# Substitutions in a minibinder against a Gracilibacteria endonuclease domain-containing protein

The target is an endonuclease domain-containing protein from unclassified Candidatus Gracilibacteria.

Target sequence: MIVPDIIKQAARDLRKNMTPAEKNLWEYIKSGKLEGKNFLKQKPIFMFEEDSGFPGYVIADFICLEYKLIIEIDGNIHYTPEVLELDLYKQEMLLEKGFTVLRFRNEEILNNIDKVLSKIAASFL

Starting binder: MSKRERIKRFAEELEEALERVKRGEAGVEAIFEVFAKYIAETGGDVFFALEVLRQLQKRAESGNLELVFKIVRQLIEYLRSQ

Computed backbone of the complex, before any changes:
Amino acid sequence: MIVPDIIKQAARDLRKNMTPAEKNLWEYIKSGKLEGKNFLKQKPIFMFEEDSGFPGYVIADFICLEYKLIIEIDGNIHYTPEVLELDLYKQEMLLEKGFTVLRFRNEEILNNIDKVLSKIAASFL
Amino acid sequence: MSKRERIKRFAEELEEALERVKRGEAGVEAIFEVFAKYIAETGGDVFFALEVLRQLQKRAESGNLELVFKIVRQLIEYLRSQ
Repeated sequence: MIVPDIIKQAARDLRKNMTPAEKNLWEYIKSGKLEGKNFLKQKPIFMFEEDSGFPGYVIADFICLEYKLIIEIDGNIHYTPEVLELDLYKQEMLLEKGFTVLRFRNEEILNNIDKVLSKIAASFL
Repeated sequence: MSKRERIKRFAEELEEALERVKRGEAGVEAIFEVFAKYIAETGGDVFFALEVLRQLQKRAESGNLELVFKIVRQLIEYLRSQ
């Protein structure tokens, strides 16, 4: 299945417009710099076909396909309880699909990058 | 309400919120509230809406409202084509 145009367009725009925390982390993991592992940015991941007419994709901030490792950098300012419940369900489904998901706050990336990199590298074991 | 009718309403509410924000009549949170309402009303299997909401909030937090508006406009066009 070809990734729908709306998802491809969004992913392209997000890649071109990384947040400061995303840019900072990318500098340390790009081009195999972290233990030779290959990471991709803003990668669409198929979850399932939705009955709603939306494509059933999420967009991983960073992903290492070899290790099925997803990295998400959080921005949770406006979540209602229903949105928070859906976010939890998303993580459960990603786990069922074999992914490991590591989540970091912006301040961890910007202020404590060595600890972030250590946690990411630990997931390779 | 049918899934098709919910999607049409979502697109309409997004456009209304987008225009209010662009005119300075509301904060960007007006857009995020439309997403949250749609998620609450639809339930379960709206990961795309969740993902777009997550990414828009991150860009708004970093001050990139131009990208927020672009993505919302593209989403409105997509929803209307369904």

Every structure here, and every gain, loss or lack of change, is a computed estimate rather than a measurement.

## Phe47→Tyr + Gln55→Arg + Gln57→Gly + Arg59→Val

Binder Phe47 lies in a largely hydrophobic target patch, Gln55 hydrogen-bonds to target Asp61, and Gln57 is peripheral. Binder Arg59 pairs with target Glu22 and bonds to the backbone of Leu14 and Asn17.

Predicted affinity decreases sharply from the starting design. Arg55 forms a salt bridge with Asp61, but Tyr47 leaves target Leu86, Tyr89 and Met93, and Val59 only grazes Leu14. Losing Arg59's polar network probably matters, and glycine may also destabilize helix 3.

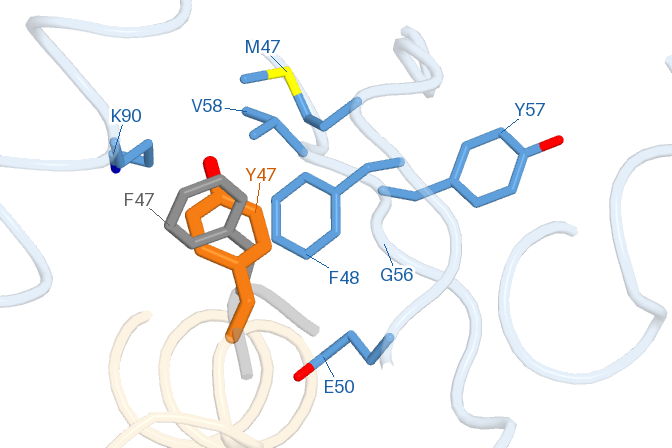
Phe47→Tyr, with the old side chain gray, the new one orange, and target residues including Met47, Phe48 and Lys90 blue. These views use one predicted model apiece and draw its polar contacts as dashes; the text goes by what most predictions agree on, which may be fewer bonds.

## Arg54→Asn + Lys58→Tyr

Both binder residues face acidic groups: Arg54 forms salt bridges with target Asp61 and Glu72, and Lys58 with target Glu22 and Asp61.

The modelled interaction gets much weaker. Asn54 bonds to target Tyr79, and Tyr58 rests against target Thr19 and Gly75. These neutral contacts apparently cannot replace positive charge beside a cluster of carboxylates.

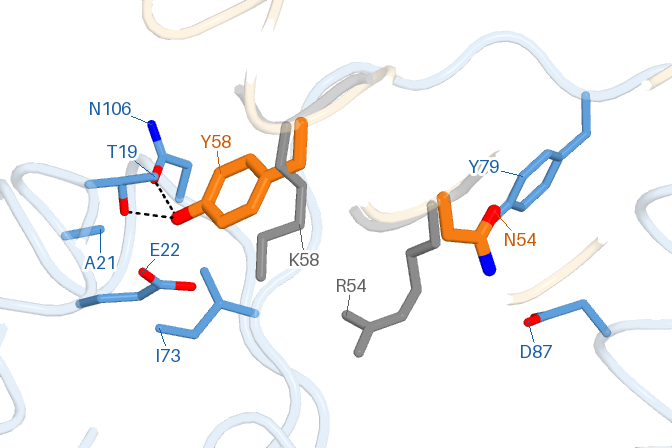
Arg54→Asn + Lys58→Tyr near target Thr19, Glu22 and Tyr79.

## Arg54→Phe + Leu67→Ala

Here an aromatic ring replaces the binder arginine that bridges target Asp61 and Glu72. Binder Leu67, on helix 4, touches target Asn17.

Predicted binding is reduced. Ala67 still reaches Asn17, while Phe54 settles against target Ile77, Tyr79, Val83 and Asp87. The new packing likely falls short of repaying the lost salt bridges.

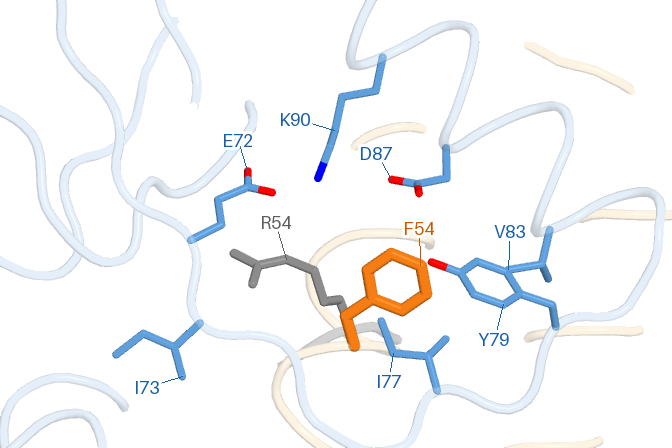
Arg54→Phe among target Glu72, Ile77, Tyr79 and Val83.

## Ile39→Pro + Glu51→His

Binder Ile39, on helix 2, covers target Val83 and Leu86. Binder Glu51 pairs with target Lys90, though it also sits near the like-charged Glu72.

The pair is expected to reduce affinity. His51 bonds to target Gln42 and the Ile59 backbone but loses the salt bridge, and Pro39 makes no lasting contact. Either loss could contribute, as could proline's tendency to disrupt helices.

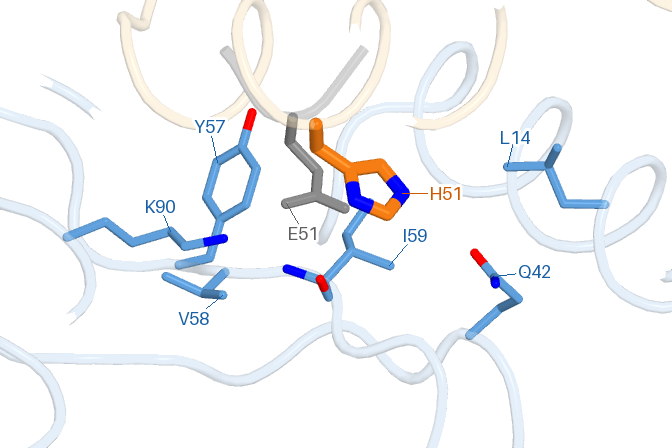
Glu51→His beside target Gln42, Ile59 and Lys90.

## Phe47→Val + Ile71→Met

Binder Phe47 spans target Met47, Phe48, Leu86, Tyr89, Lys90 and Met93, whereas binder Ile71 hardly reaches target Leu14.

Predicted affinity increases, and this variant replaces the starting design as the current lead. Val47 retains contact with target Phe48 and Lys90, along with a backbone hydrogen bond to Glu50, so the large ring appears dispensable. The longer, flexible Met71 now rests on Leu14, a plausible source of the gain, although neither substitution is tested alone.

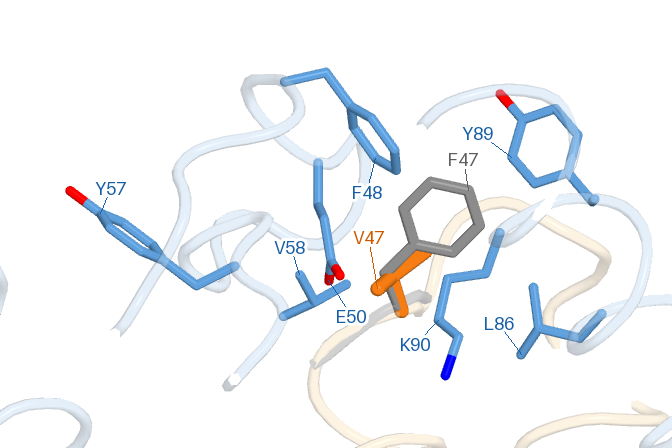
Phe47→Val against target Phe48, Glu50 and Lys90.

## Ala40→Met + Phe48→Gln + Lys58→Arg + Leu67→Tyr

In the current lead, Ala40 touches target Glu82, Phe48 meets target Ile7 and Phe54, Lys58 bridges target Glu22 and Asp61, and Leu67 lies against target Asp13 and Asn17.

This variant is far less likely to bind, by the model. It cannot be placed reliably on the target, so there are no contacts to explain the drop.

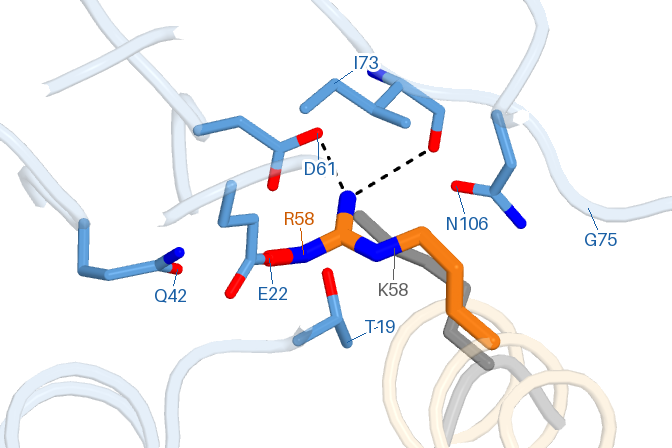
Lys58→Arg with target Thr19, Glu22 and Asp61.

## Ile7→Val + Val46→Ser

Binder Ile7, on helix 1, touches target Phe54. The binder's loop residue Val46 only skims target Glu50, Ser52 and Leu86.

Predicted binding is essentially unchanged, and the current lead stays. Val7 still meets Phe54 and Ser46 remains marginal, suggesting that both positions tolerate a smaller side chain.

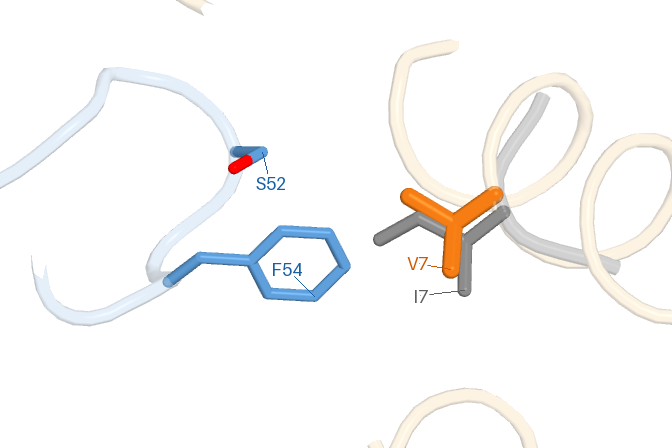
Ile7→Val near target Ser52 and Phe54.

## Glu29→Leu + Phe48→Arg

Binder Glu29 has no regular partner. Binder Phe48 sits against target Ile7 and Phe54, with a backbone hydrogen bond to Glu50.

The modelled interaction gets weaker. Leu29 picks up target His78, but Arg48 keeps only the Phe54 contact. A charged side chain is probably a poor match for this nonpolar surface.

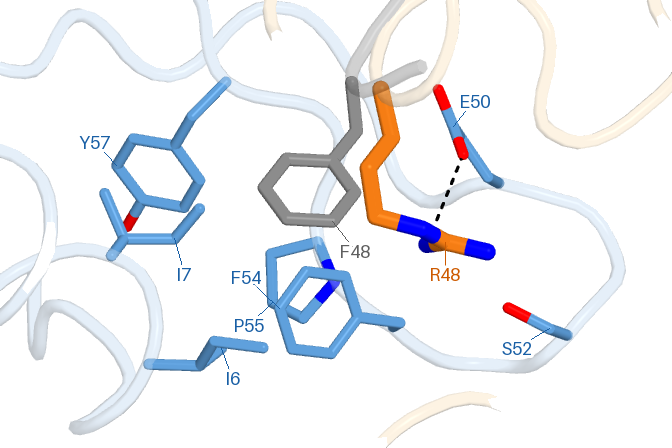
Phe48→Arg facing target Ile6, Ile7 and Phe54.

## Gln57→Ala + Lys58→Arg + Lys70→Tyr + Gln74→Glu

Binder Gln57 touches target Ile77, Lys58 pairs with target Glu22 and Asp61, and Lys70 pairs with target Asp13, which binder Gln74 brushes.

Predicted affinity decreases steeply. Ala57 keeps its contact and Arg58 its salt bridges, but Tyr70 loses the Asp13 pairing, and binder Ile39 leaves target Val83 and Leu86. Removing a positive charge and adding a negative one near Asp13 may be costly, though the contacts do not clearly account for so large a fall.

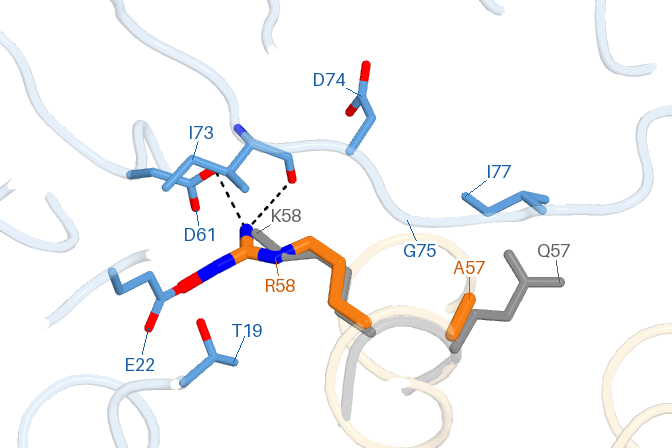
Gln57→Ala + Lys58→Arg near target Glu22, Asp61 and Ile77.

## Leu50→Gln + Glu51→Asn + Asn64→Arg + Lys70→Ala

Binder Leu50 lies along target Leu86, Asp87 and Lys90. Binder Glu51 and Lys70 form salt bridges with target Lys90 and Asp13 respectively, and Asn64 bonds to target Asn17.

Together, the substitutions are expected to reduce affinity. Gln50 adds hydrogen bonds to Asp87 and Lys90, and Arg64 keeps the Asn17 bond. Both salt bridges disappear, however, which may outweigh those additions.

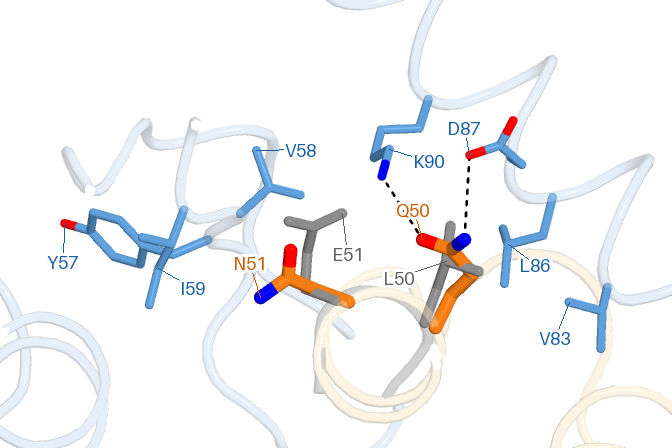
Leu50→Gln + Glu51→Asn beside target Val58, Asp87 and Lys90.

## Asp45→Arg + Phe48→Val + Leu53→Phe + Met71→Ala

Binder Asp45 sits by the acidic target residues Glu50 and Asp51. The other positions make hydrophobic contacts: Phe48 with target Ile7 and Phe54, Leu53 with target Val83, and Met71 with target Leu14.

Predicted binding is reduced. Phe53 adds target Tyr79, and Arg45 makes little contact. Val48 lies along target residues Phe54 to Tyr57 but loses Ile7 and the Glu50 bond, while Ala71 no longer reaches Leu14. Shortening these two side chains is the likeliest cause.

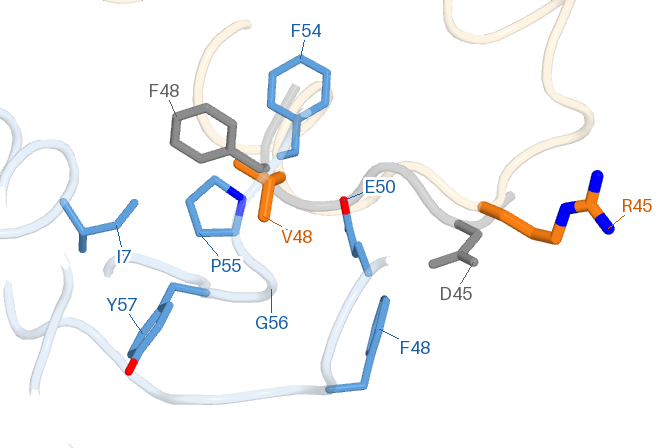
Asp45→Arg + Phe48→Val with target Ile7, Glu50 and Phe54.

## Lys3→Arg + Val46→Ser

Binder Lys3 rests against target Ser52, and binder Val46 is at the fringe of the interface.

Predicted affinity stays about level, so neither substitution is kept. Arg3 bonds to the Ser52 backbone and Ser46 to target Glu50. Such bonds may gain little because they replace similar ones to water.

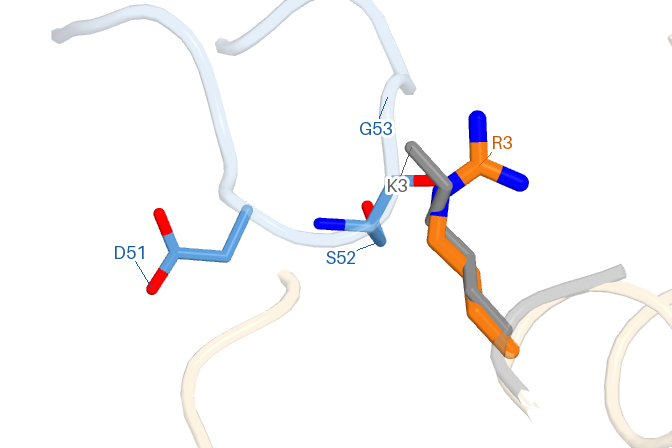
Lys3→Arg next to target Asp51, Ser52 and Gly53.

## Asp45→Arg + Val46→Ser + Val52→Phe + Gln82→Leu

Binder Asp45 bonds to the backbone of target Asp51 but lies close to its negative charge. Binder Val46 and Gln82 touch the target only lightly, and Val52 has no consistent contact.

The modelled interaction gets stronger, and all four substitutions enter the current lead. Phe52 reaches target Ile6 and Ala10, Leu82 covers target Phe54, Arg45 bonds to target Tyr89, and Ser46 bonds to target Glu50. Added hydrophobic packing and relief of charge repulsion could both help. Arg45 has already appeared in a losing variant and Ser46 in neutral ones, so the credit belongs to the combination.

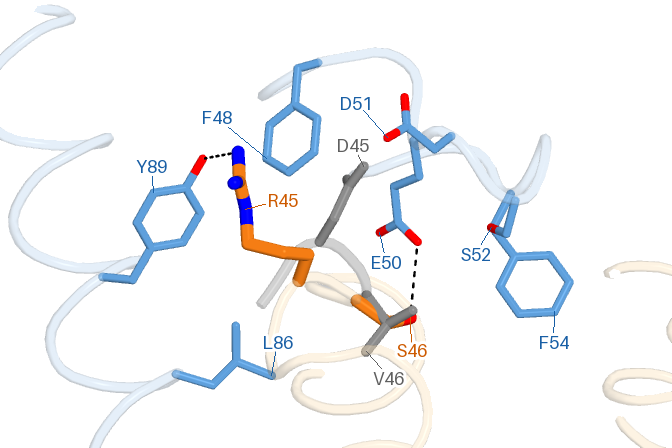
Asp45→Arg + Val46→Ser near target Glu50, Asp51 and Tyr89.

## Phe48→Asp + Arg59→Tyr + Gln74→Tyr + Tyr78→Trp

Binder Phe48 and Tyr78 both contact target Ile6 and Phe54. Binder Arg59 pairs with target Glu22, while Gln74 makes only glancing contacts.

Predicted binding is greatly reduced. Tyr74 bonds to target Gln9 and Asp13, and Trp78 extends its packing. However, Asp48 loses target Ile6 and Ile7 and brings a negative charge near Glu50, while Tyr59 offers Glu22 a hydrogen bond in place of a salt bridge. These costs seem to overwhelm the extra aromatic contact.

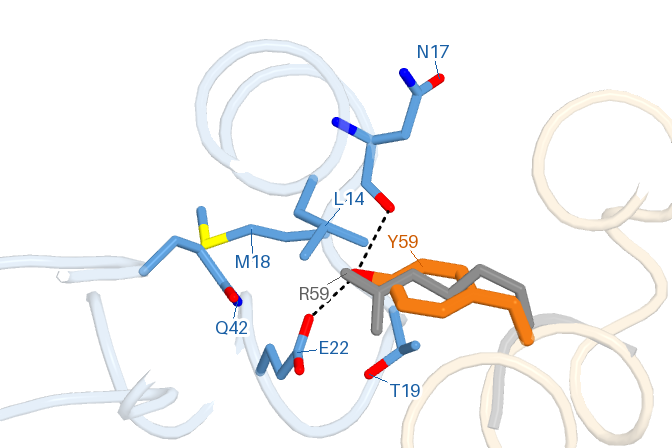
Arg59→Tyr among target Leu14, Asn17, Thr19 and Glu22.

## Leu50→Ile + Gln55→Leu + Lys58→Glu + Arg59→Ala

Binder Leu50 contacts target Leu86, Asp87 and Lys90. Binder Gln55, Lys58 and Arg59 form a polar network with target Glu22, Asp61 and nearby backbone groups.

By the model, this variant is much less likely to bind. Ile50 keeps only Leu86, Leu55 and Ala59 cannot make side-chain hydrogen bonds, and Glu58 faces both carboxylates. Turning attraction into repulsion is probably a major part of the loss.

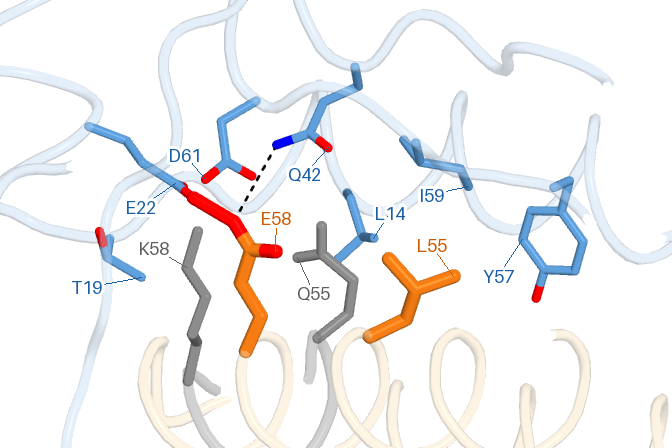
Gln55→Leu + Lys58→Glu beside target Leu14, Glu22 and Asp61.

## Ile7→Val + Tyr38→Phe

Binder Ile7 and Tyr38 both lean on target Phe54.

Predicted binding is about the same, and the current lead is retained. Val7 and Phe38 preserve those contacts, suggesting that the removed methyl and hydroxyl groups contribute little.

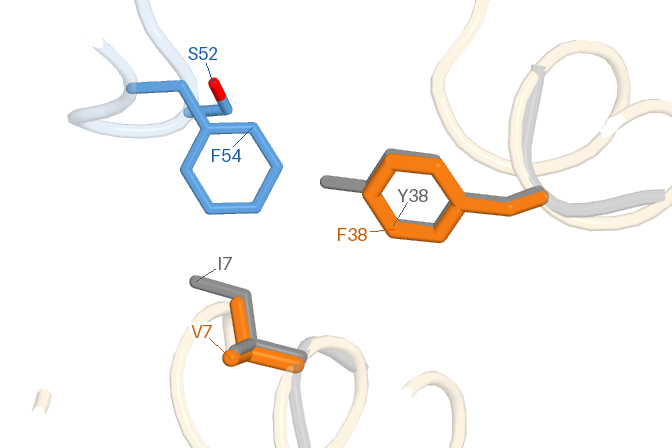
Ile7→Val + Tyr38→Phe near target Ser52 and Phe54.

## The final design and what the predictions favor

The best design overall carries Asp45→Arg + Val46→Ser + Phe47→Val + Val52→Phe + Ile71→Met + Gln82→Leu. Its interface is modelled with confidence, and its predicted affinity exceeds that of the starting design.

Final binder: MSKRERIKRFAEELEEALERVKRGEAGVEAIFEVFAKYIAETGGRSVFALEFLRQLQKRAESGNLELVFKMVRQLIEYLRSL

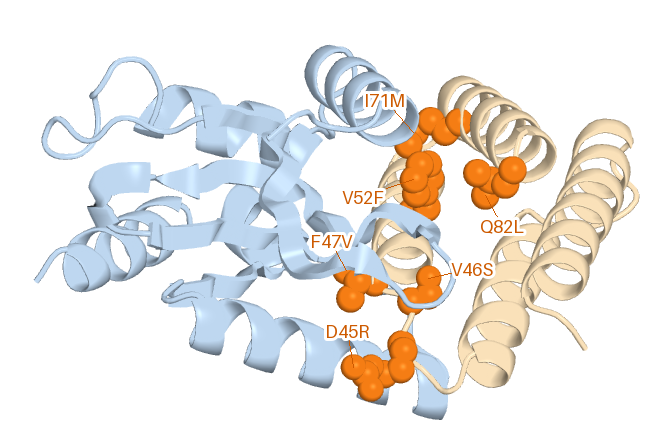
The final complex, with the target pale blue, the binder pale orange, and side chains that differ from the start as orange spheres.

The predictions favor a helix 3 that presents positive charge to target Glu22, Asp61 and Glu72. Binder Arg54, Lys58 and Arg59 supply it, supported by hydrogen bonds from Gln55. Every variant altering one of those three has lower predicted affinity, even those with Lys58→Arg, although other substitutions always accompany them. The salt bridges from binder Glu51 to target Lys90 and from binder Lys70 to target Asp13 also look worth keeping.

Around this polar center, the predictions favor hydrophobic coverage. Binder Phe48 and Phe52 meet the target surface formed by Ile6, Ile7, Ala10 and Phe54, with binder Tyr78 and Leu82 alongside. Binder Met71 reaches target Leu14, and binder Ile39, Leu50 and Leu53 cover the target helix bearing Val83 and Leu86. Binder position 47 accepts valine, and positions 3, 7, 38 and 46 tolerate the modest changes tried.

The predictions argue against neutralizing or reversing the charges facing the acidic cluster, against small or polar replacements for binder Phe48, and, more tentatively, against proline or glycine within the helices. They favor adding contacts from underused positions while leaving the salt bridges intact.